Side-chain replacements in an antibody Fv designed against a bacterial HMA domain-containing protein

Target sequence: MAKDTFSIPNISCGHCVNTIKNELSELEGIKSVEGSPEAKTVDVEWEAPANFDKIKDTLKEINFPAA

Starting Fv sequence: VH: QVQLVQSGAEVKKPGASVKVSCKGSGYDFKYYRIHWVRQAPGQRLEWIGEIHPRKGMIYYNQKFKGRVTLTVDISASTAYMELSSLRSEDTAVYYCARGGSGYLLRSIMMVWGQGTLVTVSS VL: DVVMTQSPLSLPVTPGEPASISCRSSQSLLDSNGKSRLNWYLQKPGQSPQLLIYGASNRASGVPDRFSGSGSGTDFTLKISRVEAEDVGVYYCMQSVQTPYTFGQGTKVEIK

Structure prediction before any mutation:
């Protein structure tokens, strides 16, 4: 089980966090996604086949790139 | 290897119903959308709908106006499409197809079943 | 519904020649994130469709680099730089920007 916090400068409101949660949750291996619009972060727990690079690529594809 | 295996050909009379199964293997079934597409003889492909097993979301092509029902049995790694009130125009090959993972790929039919011929004749 | 229109509908080719297929949509296929949701499939005789191109220009895994896609908005092109005998079949464009997802009429590519 891996986890990390992703800093996402383009988060502006709760709708952004919900979009990110919905998109990441469709990746195989994602266990949980929790976001803070105020901190502009999401906390992600995952296991294989999900990995750090796939999470970052998904965030980039939906125009919420991680810093 | 990722594979979708469909149930066998069906011959039906007008007014009957048909239920086509689609069993997935080689991947974690609940994470991927299953699309259903049909192709009448000599015609273009026609999207019927999609179902996301884990999230329970279902989207239908309105052309089928409540005649189609998509379901899944996650424990059996199997999706089902039921089409009711069959007409001769419903004669087609019916395909299931698995979407990809994530934003860009989930609406893209990446892995296809072998097809199920449904013939509706009186 | 988004209407997809392909041209030509029949395309006889000589092996080794280039081929080009056009696809036009009745409305923009650009999604809210700036991605063009246009995909190309090949259905070889007697087979299920197979994905060639997604997102207008991305080749699917295992697709030879003689296949390329281009375009944006409402006008898209699939090119085969040198057609091989195994490339015969019906090519379909498909939009995945909004439901119902819709396919073009198909372009039958055959060796003349």
């Amino acid at each position: 089980m891996a986890k990390d916090t992703f800093s996402i400068p383009n988060i502006s409101c709760g709708h952004c966090v919900n979009t990110i949660k919905n998109e990441l949750s469709e990746l195989e291996g994602i266990k949980s996604v929790e976001g803070s619009p105020e901190a502009k972060t999401v906390d992600v727990e995952w296991e294989a086949p999900a990995n750090f690079d796939k999470i970052k690529d998904t965030l980039k594809e939906i125009n919420f790139p991680a810093a | 290897q990722v594979q979708l295996v469909q149930s066998g050909a069906e011959v039906k009379k007008p007014g009957a119903s048909v239920k086509v199964s689609c069993k997935g293997s080689g991947y974690d079934f609940k994470y991927y959308r299953i699309h259903w597409v049909r192709q009448a003889p000599g015609q273009r492909l026609e999207w019927i709908g999609e179902i996301h097993p884990r999230k329970g979301m279902i989207y239908y092509n309105q052309k089928f106006k409540g005649r189609v029902t998509l379901t899944v049995d996650i424990s059996a790694s199997t999706a089902y499409m039921e089409l009711s009130s069959l007409r001769s125009e419903d004669t087609a090959v019916y395909y299931c197809a698995r979407g990809g993972s994530g934003y860009l790929l989930r609406s893209i039919m990446m892995v296809w079943g072998q097809g199920t011929l449904v013939t509706v004749s009186s | 519904d988004v209407v997809m229109t392909q041209s030509p509908l029949s395309l006889p080719v000589t092996p080794g020649e280039p081929a080009s297929i056009s696809c036009r949509s009745s409305q923009s296929l650009l999604d809210s994130n700036g991605k063009s949701r246009l995909n190309w499939y090949l259905q070889k005789p007697g087979q299920s469709p197979q994905l060639l191109i997604y997102g207008a220009s991305n080749r699917a895994s295992g697709v030879p680099d003689r296949f390329s896609g281009s375009g944006s908005g409402t006008d898209f092109t699939l090119k085969i730089s040198r057609v091989e005998a195994e490339d015969v079949g019906v090519y379909y464009c498909m939009q995945s920007v909004q439901t119902p997802y819709t396919f073009g009429q198909g372009t039958k590519v055959e060796i003349k």

The site considered on the HMA domain-containing protein is largely acidic. It comprises the helical residues Glu23, Ser25, Glu26, Lys54, Thr58, Lys60, Glu61 and Ile62, and the loop residues Leu27, Glu28 and Asn63. All structures and outcomes described here are computed, not measured. Binder residues are marked HC (heavy chain) or LC (light chain), unmarked residues belong to the target, and numbering is sequential along each chain. Each variant is built on and compared with the baseline, the best design so far.

The first variant combines HC p.Asp28Lys in CDR-H1 with LC p.Asn33Glu in CDR-L1. The starting Fv cannot be placed reliably on the target, so neither original residue has assignable contacts. The pair scores below the baseline. Placement remains uncertain, leaving no structural explanation.

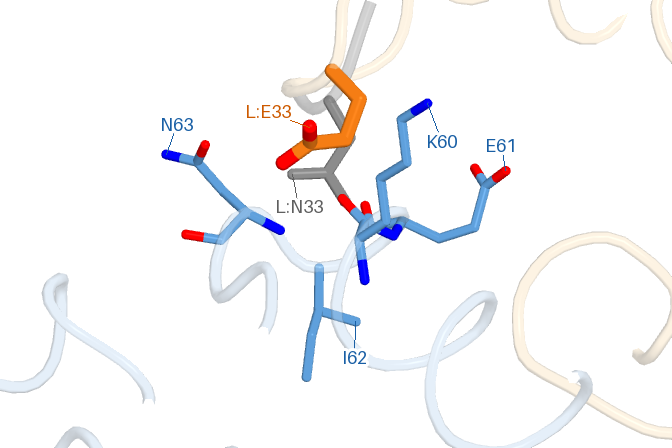
LC p.Asn33Glu near target Lys60, Glu61, Ile62 and Asn63, with the old binder overlaid on the new pose (old side chain gray, new orange, target blue). Throughout, dashed lines are the polar contacts of just the one model drawn; some don't hold up in repeat predictions, and the text doesn't count them.

LC p.Lys35Arg exchanges one basic CDR-L1 side chain for another, again with no known partner. It is predicted to be tolerated, without benefit, and is not retained. Arginine alone does not settle the docking.

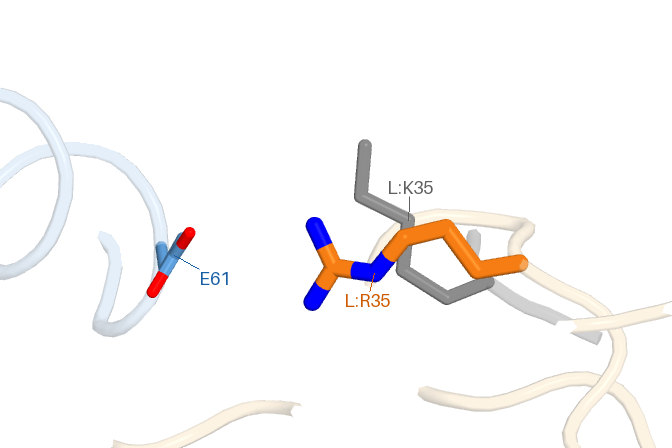
Overlay of LC p.Lys35Arg beside target Glu61.

HC p.Lys55His in CDR-H2 and LC p.Asn33Trp put rings at two positions whose contacts are undefined. Together they are expected to hurt, and no dependable binding mode emerges.

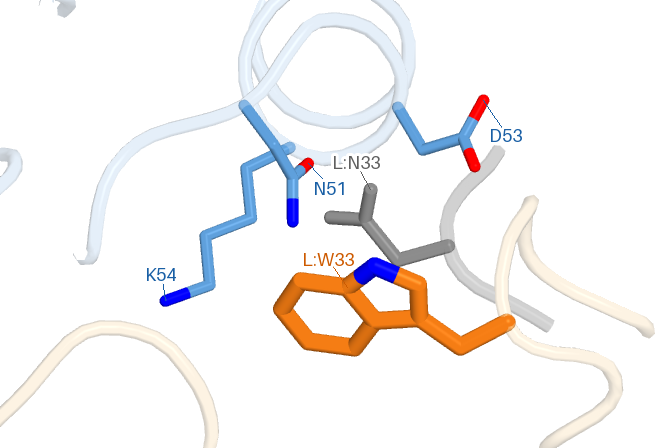
Overlay of LC p.Asn33Trp with target Asn51, Asp53 and Lys54.

Still on the starting Fv, HC p.Tyr31Phe/p.Lys55Tyr is joined by LC p.Ser32Lys/p.Lys35Asp. This variant scores below the baseline, and its position is too uncertain to implicate any one replacement.

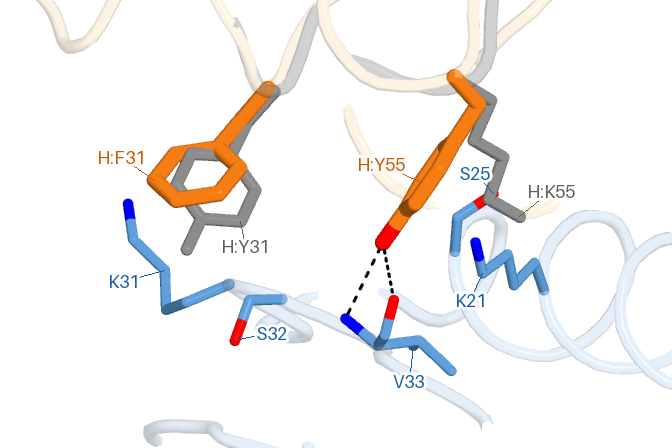
Overlay of HC p.Tyr31Phe/p.Lys55Tyr with target Lys21, Ser25, Lys31, Ser32 and Val33.

HC p.Tyr32Ile replaces a CDR-H1 aromatic of unknown contacts with a smaller, branched side chain. It is predicted to be advantageous and becomes the baseline. The Fv now has a defined pose, although HC Ile32 only grazes Glu28. The benefit may therefore come from removing tyrosine's bulk.

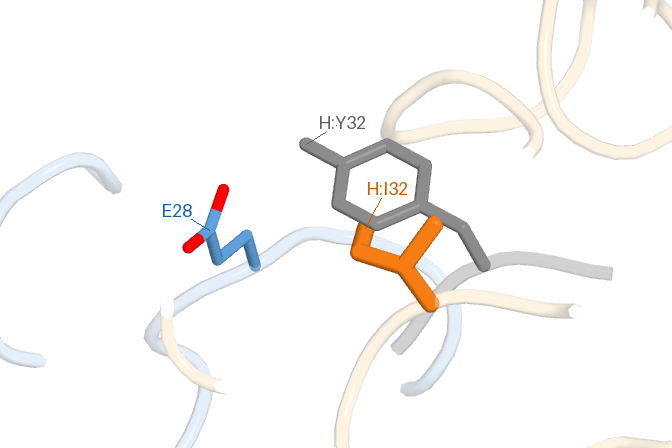
HC p.Tyr32Ile beside target Glu28.

HC p.Tyr31Phe is next paired with LC p.Lys35Tyr. In the baseline, HC Tyr31 rests against Glu28 and Gly29, and LC Lys35 against Glu61. The pair scores above the baseline and is carried forward. Both new rings keep the same partners, so the contacts do not reveal which replacement matters or why.

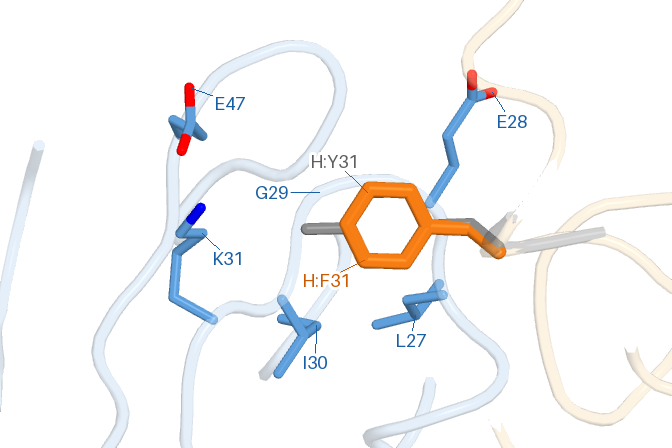
HC p.Tyr31Phe with the target stretch from Leu27 to Lys31, and Glu47.

HC p.Phe31Met/p.Lys55Leu removes the ring lying on Glu28 and Gly29, along with a lysine that forms a salt bridge to Glu26 and hydrogen bonds to Ser25 and the Asn22 backbone. The combination is predicted to be damaging. The Fv docks differently: HC Met31 has no lasting contact, while HC Leu55 leans on Glu26 and bonds to Asn22 through its own backbone. Loss of the charge pair is a plausible cause.

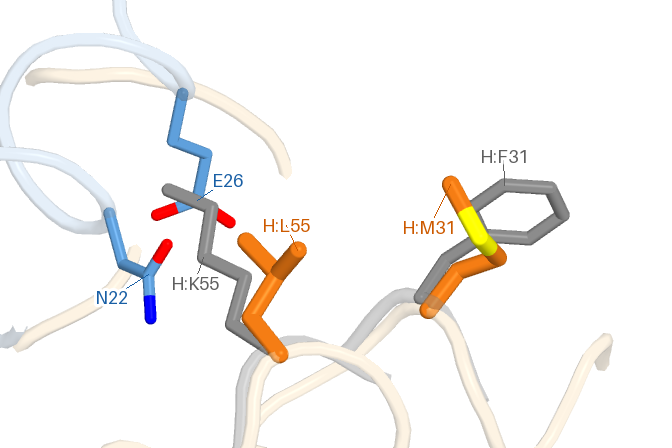
Overlay of HC p.Phe31Met/p.Lys55Leu with target Asn22 and Glu26.

Another variant combines HC p.Phe31Met/p.Ile108Ala/p.Met110Asp with LC p.Tyr35Arg. Beforehand, HC Phe31 touches Glu28 and Gly29, LC Tyr35 touches Glu61, and the two CDR-H3 residues have no consistent target partner. The set is expected to help, and all four replacements enter the baseline. LC Arg35 lies along Glu61 and hydrogen bonds to Asn63 and the backbone of Lys60 and Glu61. HC Met31 merely brushes Ser25, and HC Ala108 and HC Asp110 remain unengaged. Elsewhere, HC Asp28 meets Glu28 and the LC Asn33 backbone bonds to Asn63, while HC Arg54 and HC Lys55 lose hydrogen bonds to the target backbone. The new arginine network probably contributes, although it is not isolated here and arginine brought no gain in the starting Fv.

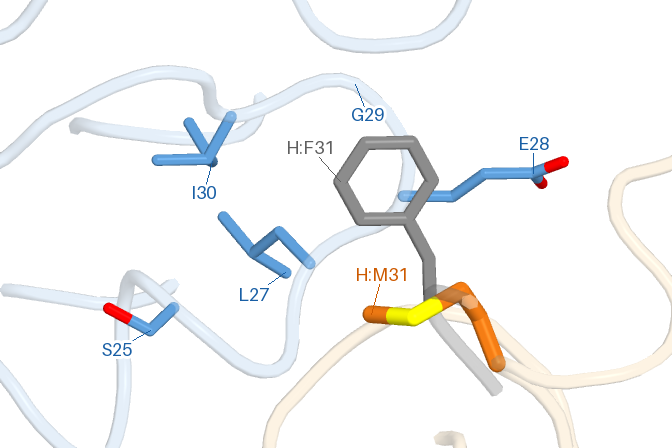
HC p.Phe31Met with target Ser25, Leu27, Glu28, Gly29 and Ile30.

HC p.Lys55Arg/p.Gly100Ile alters the lysine paired with Glu26 and a CDR-H3 glycine that makes no stable contact. It scores far below the baseline. HC Arg55 keeps the salt bridge and lies against Ser25 and Glu26, but the pose changes and HC Ile100 finds no partner. A branched residue in place of glycine may distort the loop, though the arginine could also be responsible.

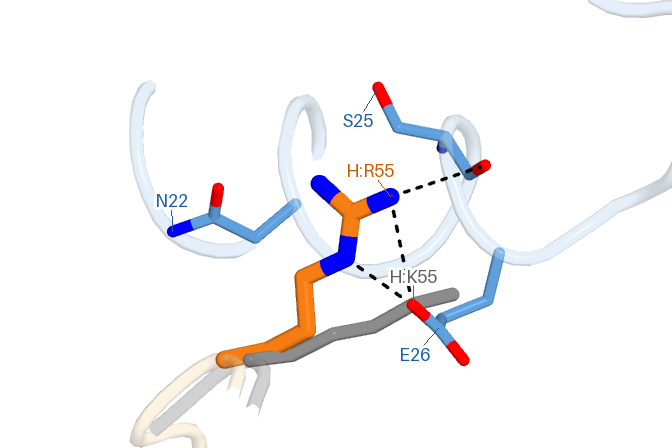
Overlay of HC p.Lys55Arg with target Asn22, Ser25 and Glu26.

HC p.Lys55Leu on its own replaces that same partner of Glu26. It is predicted to be strongly damaging. Leucine still touches Glu26, and HC Arg106 picks up a salt bridge to it, evidently without compensating. This suggests that the glutamate needs a positive charge from CDR-H2 in particular.

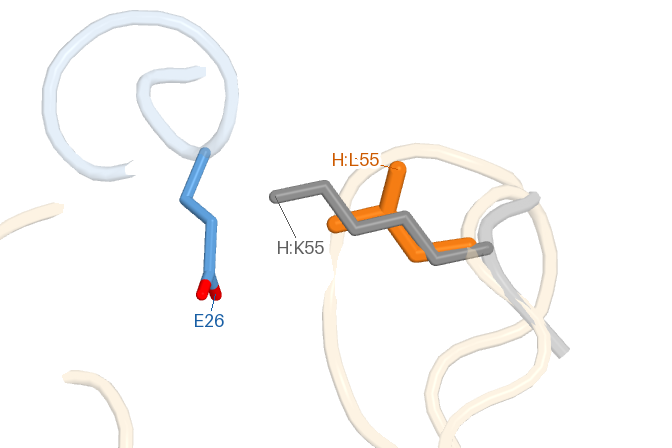
Overlay of HC p.Lys55Leu beside target Glu26.

HC p.Met57Lys adds a charge at a CDR-H2 position with no regular target contact. The variant scores about level with the baseline and is not kept. The lysine is equally unengaged, suggesting that positive charge adds little without a partner in reach.

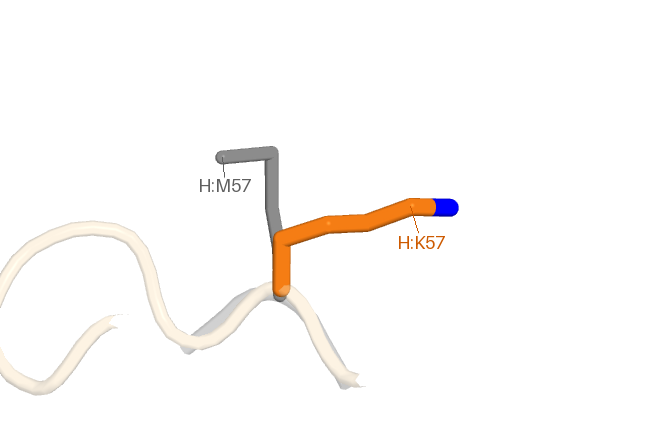
HC p.Met57Lys, with no target residue near enough to draw.

LC p.Asn33Asp changes a residue that sits against Ile62 and bonds to Asn63 through its backbone. The replacement is expected to hurt greatly, and the Fv loses its defined placement. Since the two side chains are nearly identical in shape, repulsion from nearby Glu61 is a reasonable explanation.

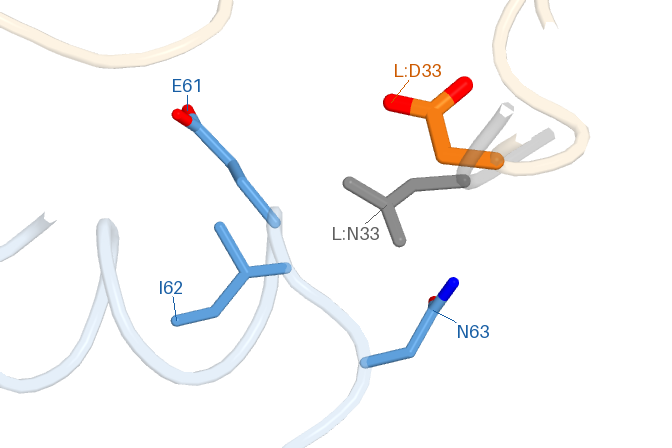
LC p.Asn33Asp with target Glu61, Ile62 and Asn63.

HC p.Arg98Gln and LC p.Arg35Gln neutralize two arginines. The former, in CDR-H3, only skims Glu28, whereas the latter bonds to Lys60, Glu61 and Asn63. The variant scores far below the baseline and cannot be docked reliably. Loss of the LC network and of charge facing an acidic surface may both contribute.

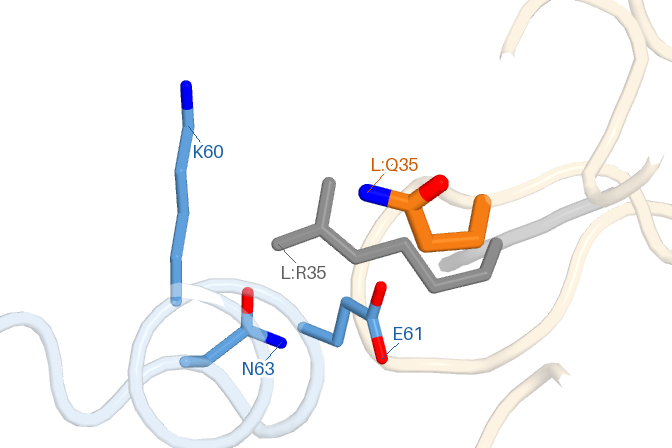
LC p.Arg35Gln overlaid on the earlier pose, with target Lys60, Glu61 and Asn63.

LC p.Arg35Lys keeps the charge of the residue that bonds to Lys60, Glu61 and Asn63. The prediction is that it is damaging. Lysine retains the Glu61 packing and the Asn63 bond but loses the bonds to the target backbone. Arginine's broad guanidinium group can donate to several acceptors at once, which seems to matter beyond charge.

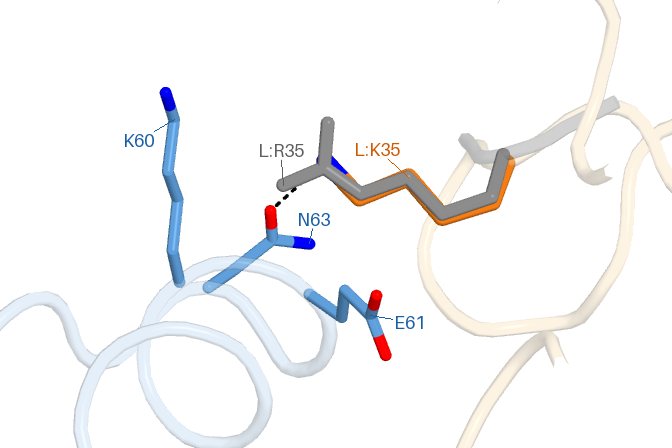
LC p.Arg35Lys with target Lys60, Glu61 and Asn63.

HC p.Asp110Ala trims a CDR-H3 residue that does not steadily touch the target. It is predicted to be tolerated, and the baseline keeps aspartate. Alanine is also unengaged, so this carboxylate probably contributed little to the earlier combined gain.

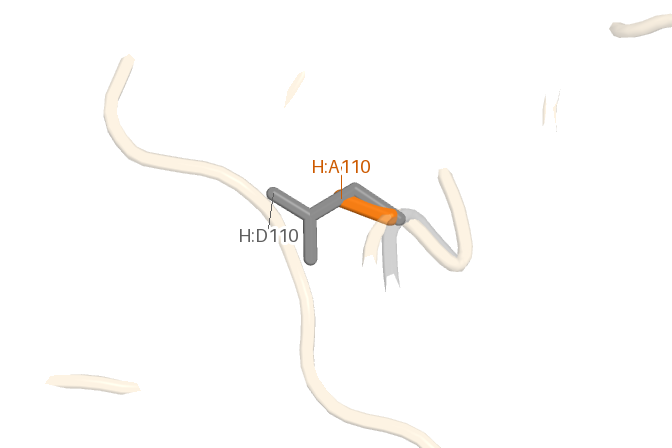
HC p.Asp110Ala, with no target residue near enough to draw.

HC p.Tyr103Met/p.Leu104Phe is combined with LC p.Asn33Asp/p.Arg35Gln. In CDR-H3, HC Tyr103 nestles against Glu23, Glu61 and Ile62, and HC Leu104 contacts Glu61 by packing and through its own backbone. The LC pair covers Lys60 to Asn63. These replacements are expected to hurt severely, and no reliable pose survives. LC p.Asn33Asp does this alone, so the effect of the HC changes is unknown.

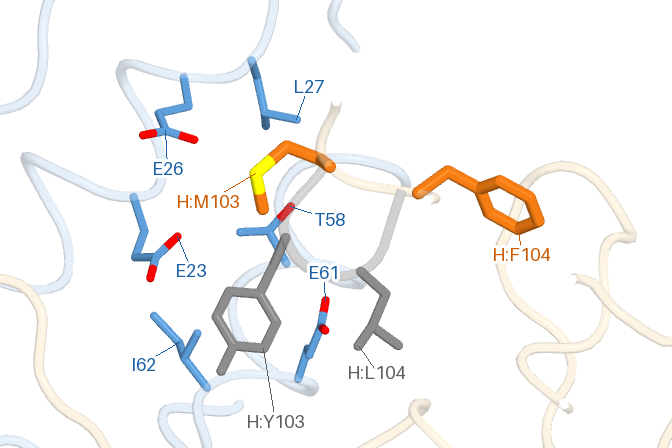
HC p.Tyr103Met/p.Leu104Phe with target Glu23, Glu26, Leu27, Thr58, Glu61 and Ile62.

HC p.Ile32His revisits a CDR-H1 residue that by now has no persistent contact. It scores above the baseline and is retained. Histidine hydrogen bonds to Glu28, while HC Met31 settles against Glu26 and HC Arg54 gains a salt bridge to it. A compact polar ring apparently suits this acidic loop better than isoleucine or the larger tyrosine.

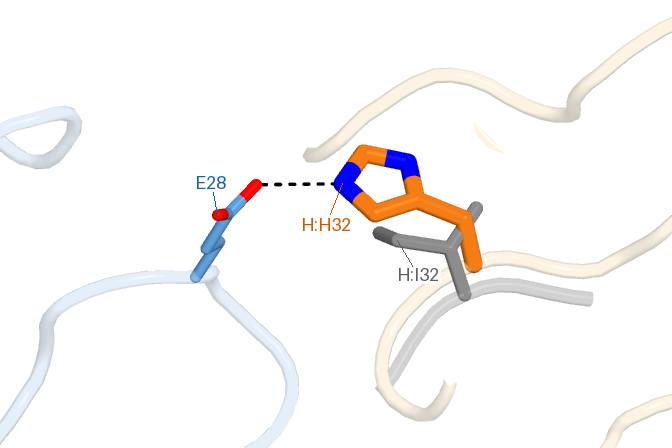
HC p.Ile32His beside target Glu28.

This variant is the best overall, scoring far above the start with a confidently predicted interface. It carries HC p.Tyr31Met/p.Tyr32His/p.Ile108Ala/p.Met110Asp and LC p.Lys35Arg.

Final Fv sequence: VH: QVQLVQSGAEVKKPGASVKVSCKGSGYDFKMHRIHWVRQAPGQRLEWIGEIHPRKGMIYYNQKFKGRVTLTVDISASTAYMELSSLRSEDTAVYYCARGGSGYLLRSAMDVWGQGTLVTVSS VL: DVVMTQSPLSLPVTPGEPASISCRSSQSLLDSNGRSRLNWYLQKPGQSPQLLIYGASNRASGVPDRFSGSGSGTDFTLKISRVEAEDVGVYYCMQSVQTPYTFGQGTKVEIK

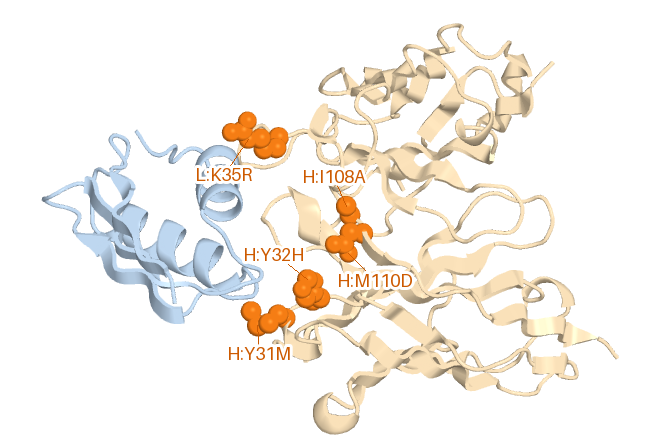
The final complex, with the target pale blue, the binder pale orange and side chains that differ from the start as orange spheres.

The predictions favor basic residues and hydrogen-bond donors placed directly against this target's acceptors. The best-supported choices are HC Lys55 at Glu26, HC His32 at Glu28, LC Arg35 at Asn63 and the Lys60 and Glu61 backbone, and neutral LC Asn33 beside Ile62. Other modelled contacts lack individual tests: salt bridges from HC Arg54 to Glu26 and HC Arg106 to Glu23, packing by HC Tyr103 and HC Leu104 around Glu61, and hydrogen bonds from HC Asp28 to Glu28 and from HC Ser101 to Glu28 and Lys54.

The predictions disfavor an acid at LC 33, leucine at HC 55 and even lysine at LC 35 once the arginine network exists. Bulk at HC 100 is suspect, though never tested alone, and charge changes at HC 57 and HC 110, which lack target partners, make little difference.